The binder covered a mostly helical surface of the target, an NTP pyrophosphohydrolase MazG-like domain-containing protein. Much of this surface was hydrophobic, with charged and polar side chains along its margins. The binder was an 84-residue minibinder that met it with its first, third and fourth helices. All structures and effects on binding described here were computed, and none was measured.

Target sequence: MTGNEYQKLADRTRSVPDSQKEDMLRHAVFGLSSESGEVSGILQKIYQGHEFDKEHFKKELGDCMWMIAEACTALEITMDDVMETNIEKLKKRFPDGFSIEKSLHRQEGDV

Starting binder sequence: NRVEDALDDVNDALDDIEDAAEDMAKSSGLEDDFYSFLDSGGDGAAFKSFAKKASKKAPKSDFVDYLSAGLDLVSKGADLLDAQ

Backbone model:
Amino acid sequence: MTGNEYQKLADRTRSVPDSQKEDMLRHAVFGLSSESGEVSGILQKIYQGHEFDKEHFKKELGDCMWMIAEACTALEITMDDVMETNIEKLKKRFPDGFSIEKSLHRQEGDV
Amino acid sequence: NRVEDALDDVNDALDDIEDAAEDMAKSSGLEDDFYSFLDSGGDGAAFKSFAKKASKKAPKSDFVDYLSAGLDLVSKGADLLDAQ
Repeated sequence: MTGNEYQKLADRTRSVPDSQKEDMLRHAVFGLSSESGEVSGILQKIYQGHEFDKEHFKKELGDCMWMIAEACTALEITMDDVMETNIEKLKKRFPDGFSIEKSLHRQEGDV
Repeated sequence: NRVEDALDDVNDALDDIEDAAEDMAKSSGLEDDFYSFLDSGGDGAAFKSFAKKASKKAPKSDFVDYLSAGLDLVSKGADLLDAQ
């Protein structure tokens, strides 16, 4: 399933009309912040020594994904566009992850 | 270990979401609303007020950065699930 296919399916579950795109964007931005807070709460329980609630965590990641898709619809952009922007950021932040050849040369120099 | 690295990565992604929201606030002149949200300890009503105003004022590029940070959270969260 592509990001664009997911976005179309996620939009079918929306109850807010297209004429209220500003409300869609507001809801999605708030929703993503709310779901990230739920993720943070699950991490706090792990640090406290509680059991990792995998099913709840997986649900919260799915809810994040849904909110991202709805925001894209409200902005009239695609999930693929956001994924491309994210990949460009990751390339700059973690260049070793995209330069395996350089990483191998570095190991030889460390001996 | 792998679990500790995955937990650190999820925390970094959560920080990135907050940073992207702060950038959105700076671009929109909404710093007071955003810092009131932080000072309240994450009050949902304060963030909802910020999100409402930002949806009308912030440039699309700031929203794309915010959503990109959300994708990082999902990706790092998936890594944590795999590390268990």

Each mutant carried substitutions in the binder and was compared with the baseline, the best design up to that point.

## Mutant 1

G44S+K48E was predicted to bind more tightly than the starting design. In the binder's third helix, Ser44 rested against target Phe30, which glycine had only grazed. Glu48 kept the lysine's contact with Phe30 and added a salt bridge to target Arg26. Replacing a like charge with an opposite one plausibly contributed, though neither substitution was tried alone. This mutant became the baseline.

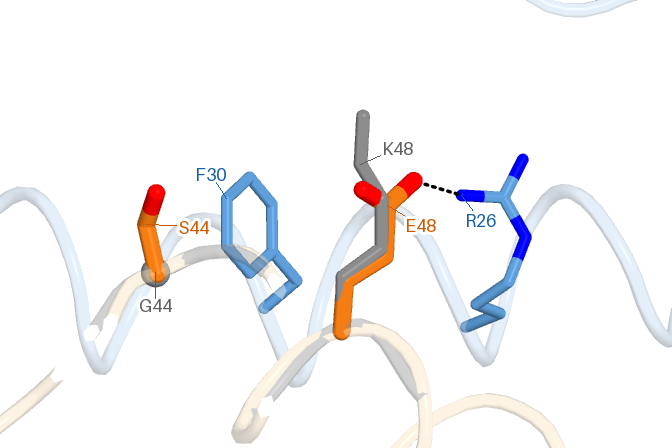
G44S+K48E beside target Arg26 and Phe30, with old side chains gray, new ones orange and target residues blue. Throughout, dashed lines are the polar contacts of just the one model drawn; some don't hold up in repeat predictions, and the text doesn't count them.

## Mutant 2

S55R was expected to be a far weaker binder. Binder Ser55, in the third helix, had lain against target Leu25 and Arg26. The mutant could not be placed reliably on the target, so its contacts were unknown. A long, positive side chain may have been too bulky here, or repelled by Arg26.

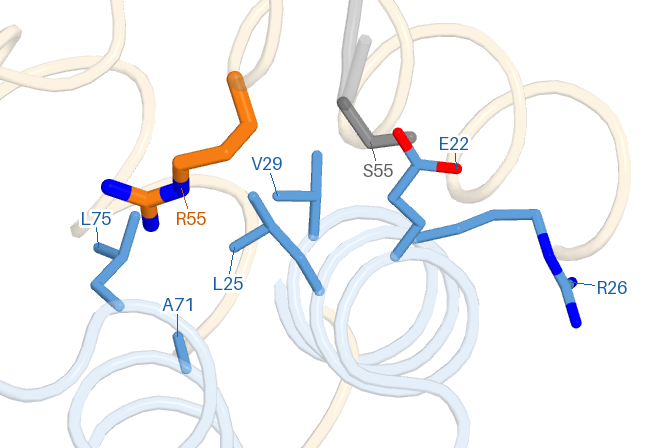
S55R overlaid on the earlier pose, near target Glu22, Leu25, Arg26 and Val29.

## Mutant 3

L7K+D65L was predicted to be tolerated, with no real change, and was not kept. In the binder's first helix, Lys7 met target Leu43, Ile46 and Tyr47 as leucine had, presumably through its hydrocarbon stem. Binder Leu65 only brushed target Thr85, and the aspartate it replaced had made no lasting contact.

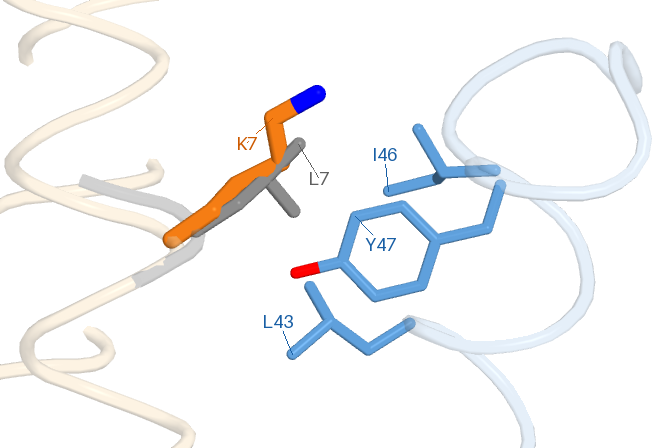
L7K with target Leu43, Ile46 and Tyr47.

## Mutant 4

Y66M was expected to hurt binding. Tyr66, in the binder's fourth helix, had packed against target Val29 and Leu32 and hydrogen-bonded to the backbone of Val29 and Ser33. Methionine preserved the packing but, lacking a hydroxyl, lost those bonds, a likely reason for the decline. Binder Leu7 and Val64 also lost contact with target Leu43 and Thr85, respectively.

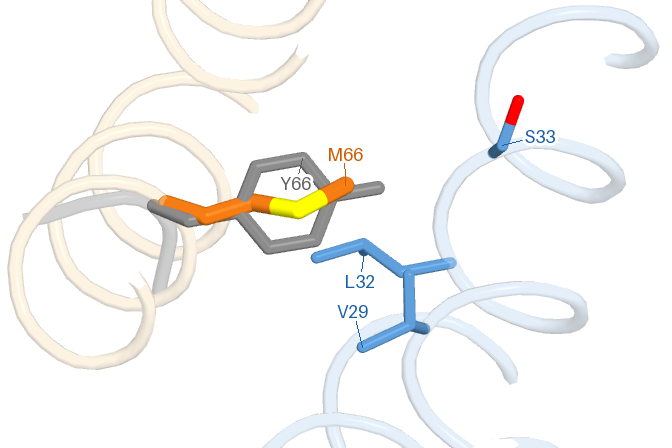
Y66M with target Val29, Leu32 and Ser33.

## Mutant 5

Predicted binding was essentially unchanged by S44P. Binder Pro44 leaned on target Phe30 just as serine had, suggesting that this contact did not depend on a hydroxyl. The baseline kept Ser44.

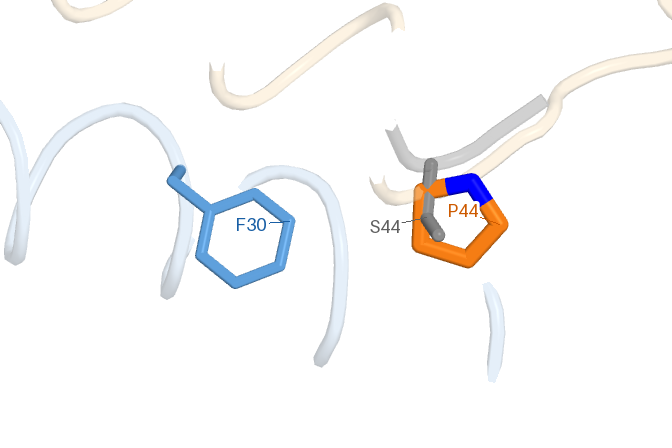
S44P beside target Phe30.

## Mutant 6

A51M+A78F was predicted to bind more weakly. Binder Met51 kept alanine's contact with target Val29, and Phe78, in the binder's fourth helix, pressed against target Leu61, which alanine had scarcely reached. Nearby, however, binder Phe47 came away from target Val29 and binder Ser55 from target Leu25. The added bulk may have pushed neighboring residues off the surface.

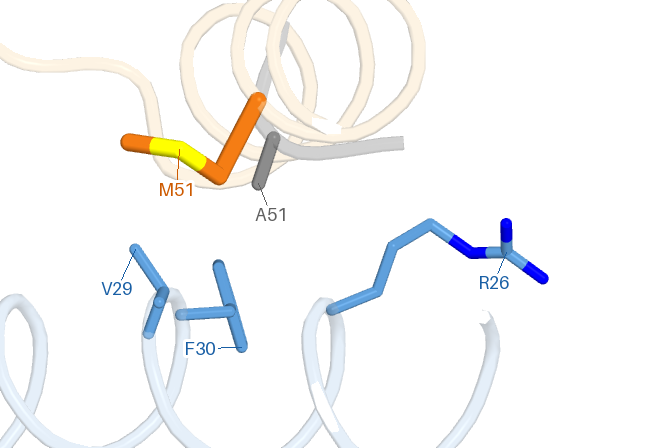
A51M with target Arg26, Val29 and Phe30.

## Mutant 7

F47A+D72R was predicted to be damaging. Binder Phe47 had covered target Val29, Phe30 and Ser33, whereas alanine reached only Phe30. Binder Asp72 had formed a hydrogen bond with target Asn86 and a salt bridge with target Lys89. Arginine made neither, and binder Ser68 lost its backbone hydrogen bond to Asn86. Either the reduced packing or the charge reversal could have been responsible.

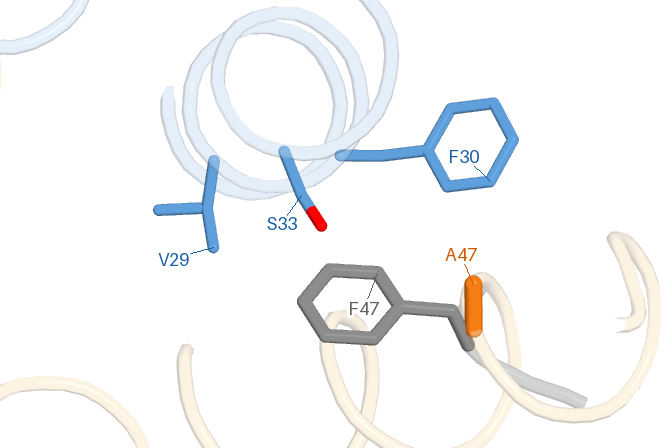
F47A with target Val29, Phe30 and Ser33.

## Mutant 8

S55V was expected to be a stronger binder. Valine retained the serine's contacts with target Leu25 and Arg26 and also reached target Glu22, although binder Ala51 slipped off target Val29. A compact hydrophobic side chain probably filled this spot better than serine, without arginine's length or charge. Val55 joined the baseline.

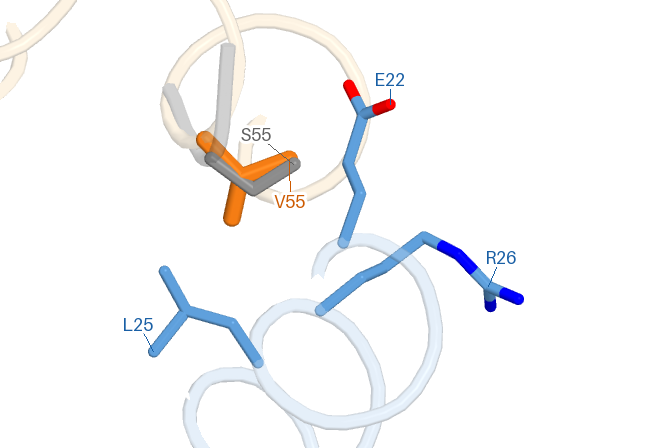
S55V with target Glu22, Leu25 and Arg26.

## Mutant 9

V64I+G77A was predicted to bind much more weakly. Both substitutions turned glancing contacts of the binder's fourth helix into closer packing: Ile64 against target Ile77 and Thr85, and Ala77 against target Phe57 and Leu61. These contacts did not explain the drop, though one site or both may have had little room to spare.

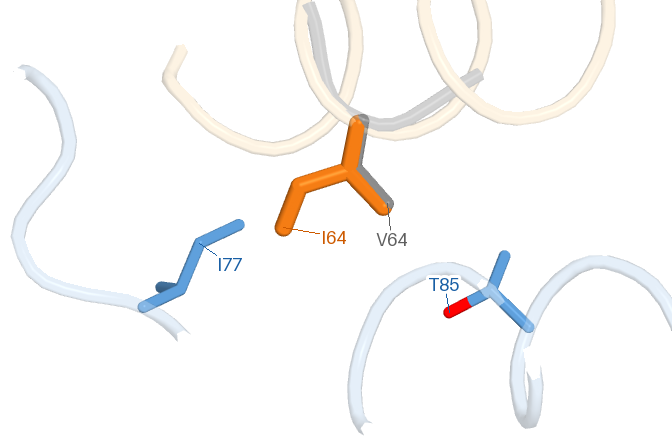
V64I with target Ile77 and Thr85.

## Mutant 10

L7F+F63A was expected to hurt binding severely. Binder Phe7 stayed on target Leu43 and Ile46 but lost Tyr47, as did the hydrogen bond from binder Asn11. Phe63, in the binder's fourth helix, had bridged target Leu25, Val29 and Leu75, while alanine only skimmed Leu75. Removing the ring probably left a hydrophobic gap, but this pair alone could not separate the two effects.

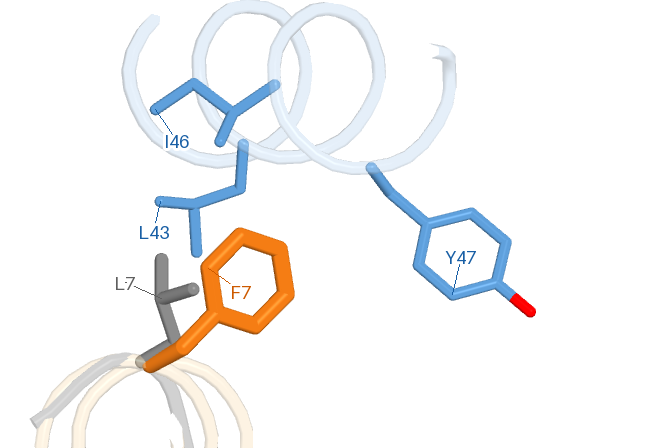
L7F with target Leu43, Ile46 and Tyr47.

## Mutant 11

G42R+K52E was predicted to be advantageous. Binder position 42, in a loop, had no persistent target contact as either glycine or arginine. Binder Glu52 lay against target Arg26 as lysine had, without forming a salt bridge. The contacts therefore did not account for the gain, though a more favorable charge near Arg26 was one possibility. Both substitutions were carried forward.

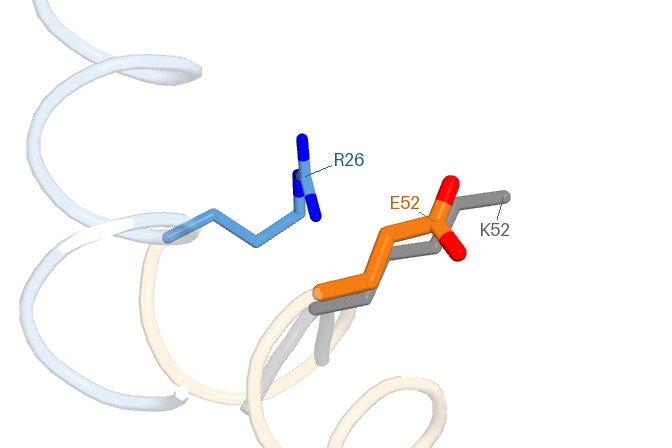
K52E beside target Arg26.

## Mutant 12

Y66N+L80I was expected to be a much weaker binder. Binder Asn66 made only marginal contact with target Leu32, giving up tyrosine's packing and backbone hydrogen bonds. Though polar, it was probably too short to replace them. Ile80, late in the binder's fourth helix, still met target Phe52 and Phe57 as leucine had, so the visible loss lay at position 66.

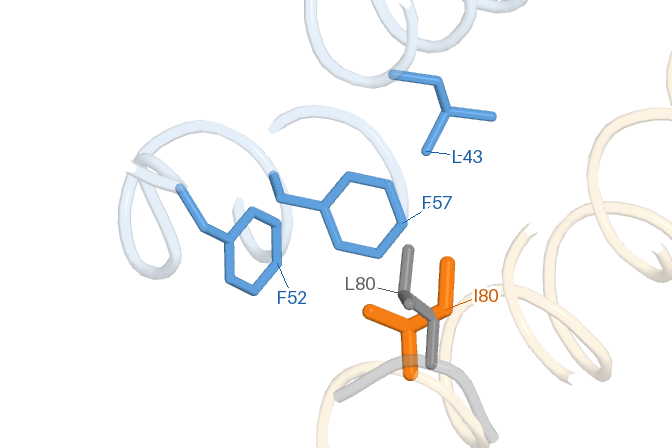
L80I with target Leu43, Phe52 and Phe57.

## Mutant 13

R2S+L7F was predicted to be neutral, and the baseline stood. Binder position 2 stayed clear of the target before and after. Binder Phe7 again touched target Leu43 and Ile46 but not Tyr47. Its tolerance here pointed to F63A as the likelier cause of the large decline in mutant 10.

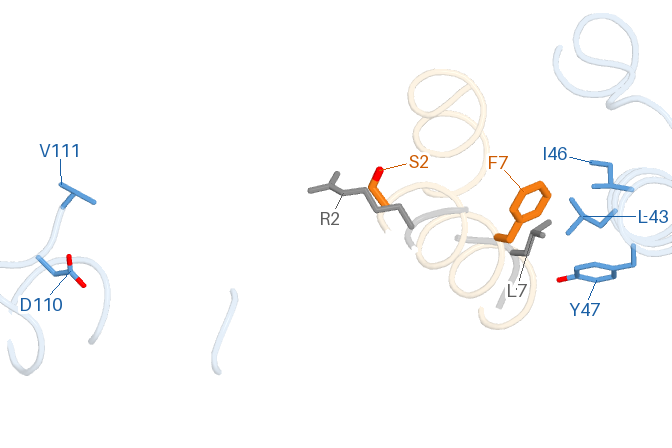
R2S+L7F with target Leu43, Ile46, Tyr47, Asp110 and Val111.

## Mutant 14

Weaker binding was predicted for K56N+G70M. Binder Asn56 kept little of lysine's contact with target Glu22, which binder Val55 also lost. Met70, in the binder's fourth helix, packed against target Leu32, Ser36 and Ile68 where glycine had hardly touched, but binder Tyr66 lost its hydrogen bonds to the target backbone. Methionine may have crowded the tyrosine, which sat one helical turn away.

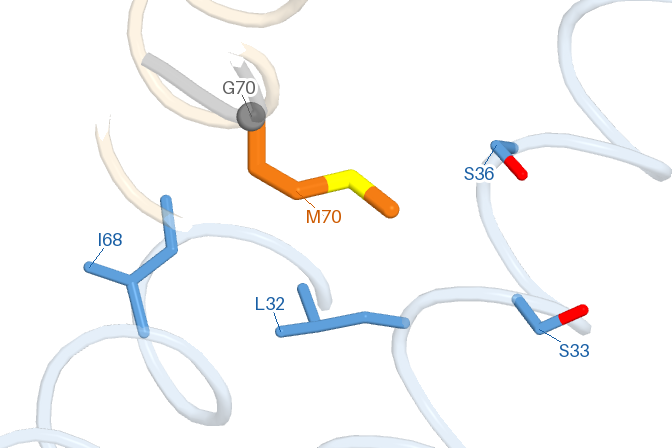
G70M with target Leu32, Ser33, Ser36 and Ile68.

## Mutant 15

N11F+K60E was expected neither to help nor to hurt, and was not adopted. Binder Phe11 exchanged asparagine's hydrogen bond with target Tyr47 for packing against Leu43 and Tyr47. Binder Glu60 lost lysine's hydrogen bond to the backbone of target Leu75 and only grazed that residue. Either these bonds mattered little or the new packing offset their loss.

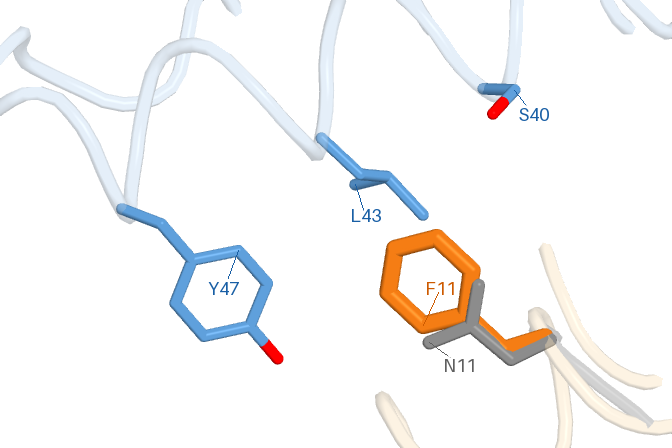
N11F with target Ser40, Leu43 and Tyr47.

## Mutant 16

L80E+Q84E was predicted to be highly damaging. Binder Leu80 had rested on target Phe52 and Phe57, and the terminal Gln84 on target Phe52 and Lys54. Neither glutamate held any contact, and the binder shifted, losing first-helix interactions with target Leu43, Tyr47 and Arg93. The aromatic patch was probably a poor setting for charged groups that favor water.

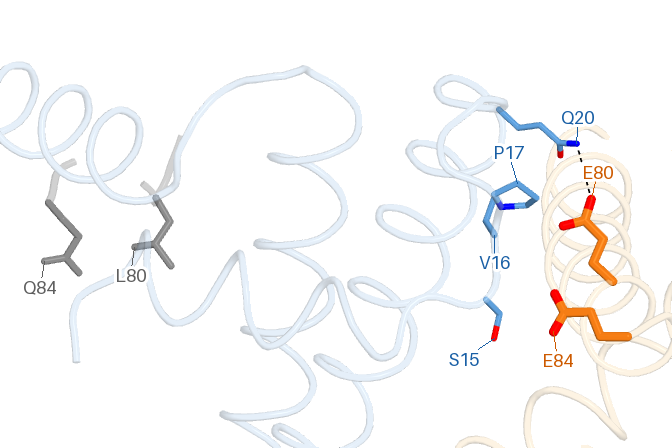
L80E+Q84E with the old binder overlaid on the new pose, near target Ser15, Val16, Pro17 and Gln20.

## Mutant 17

E48M+L80Y was predicted to bind far more weakly. No trustworthy binding arrangement emerged, so new contacts could not be assigned. Methionine could not reproduce the salt bridge from binder Glu48 to target Arg26, and tyrosine may have been too large for binder Leu80's place against target Phe52 and Phe57. Their separate shares were unknown.

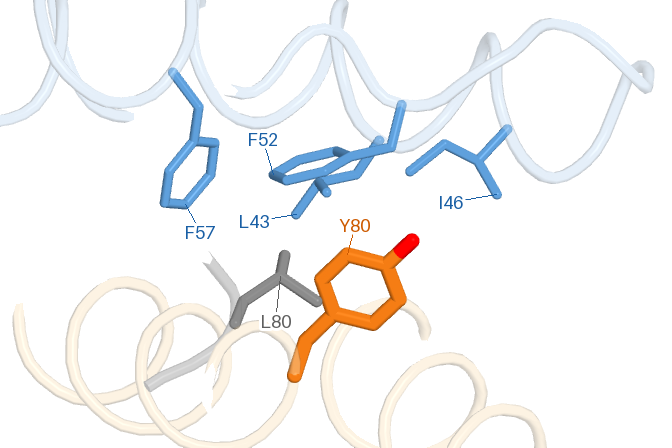
L80Y with target Leu43, Ile46, Phe52 and Phe57.

## Mutant 18

Y66V+L71M was expected to hurt binding greatly. Binder Val66 scarcely reached target Leu32 and, like the other replacements for tyrosine, made no hydrogen bonds to the target backbone. Binder Met71 kept leucine's contacts with target Ile68, Val82 and Met83, trading Asn86 for Met79. Losing the tyrosine seemed the likelier cause, although L71M was never tried alone.

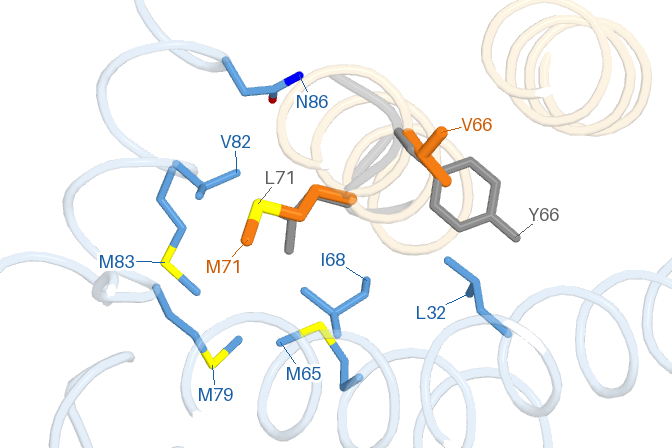
Y66V+L71M with target Leu32, Ile68, Met79, Val82, Met83 and Asn86.

## The resulting design and the target's preferences

The best design overall was mutant 11, which carried G42R+G44S+K48E+K52E+S55V and was predicted to bind far more tightly than the starting design, with a confidently modelled interface.

Final binder sequence: NRVEDALDDVNDALDDIEDAAEDMAKSSGLEDDFYSFLDSGRDSAAFESFAEKAVKKAPKSDFVDYLSAGLDLVSKGADLLDAQ

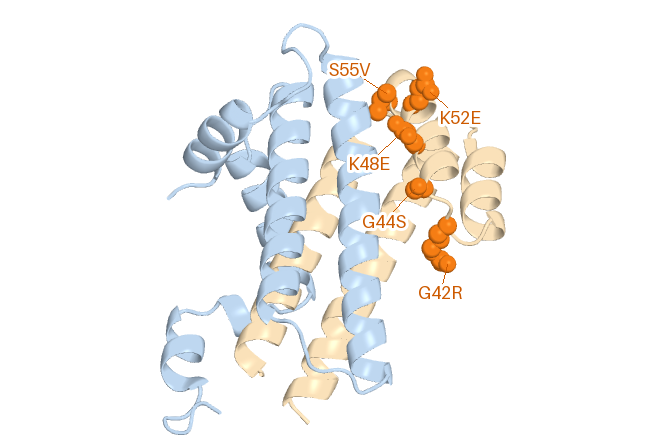
The final complex, with the target pale blue, the binder pale orange and side chains that differ from the start as orange spheres.

The predictions favored an aromatic cluster over target Leu25, Val29, Phe30 and Leu32, supplied by binder Phe47, Phe63 and Tyr66. The case was clearest for Tyr66, which combined packing with hydrogen bonds to the target backbone. Farther along the fourth helix, binder Leu67, Leu71, Leu73 and Val74 covered more hydrophobic surface, and binder Leu80 and Leu81 met target Phe52 and Phe57.

Around target Arg26, the favored design had glutamates at binder positions 48 and 52, both introduced alongside other substitutions, and a compact hydrophobic valine at 55. It retained binder Asp72 opposite target Asn86 and Lys89, and binder Asp16 opposite target Arg93. Binder positions 7 and 44 accepted varied side chains.

The predictions argued against arginine at binder position 55, replacing Tyr66 and, from paired substitutions, shrinking Phe47 or Phe63, reversing the charge at 72, or putting a charged or bulky residue at 80. Pairs that enlarged the small binder residues at 51, 70, 77 or 78 also fared worse despite adding contacts, so the predictions favored leaving these positions small.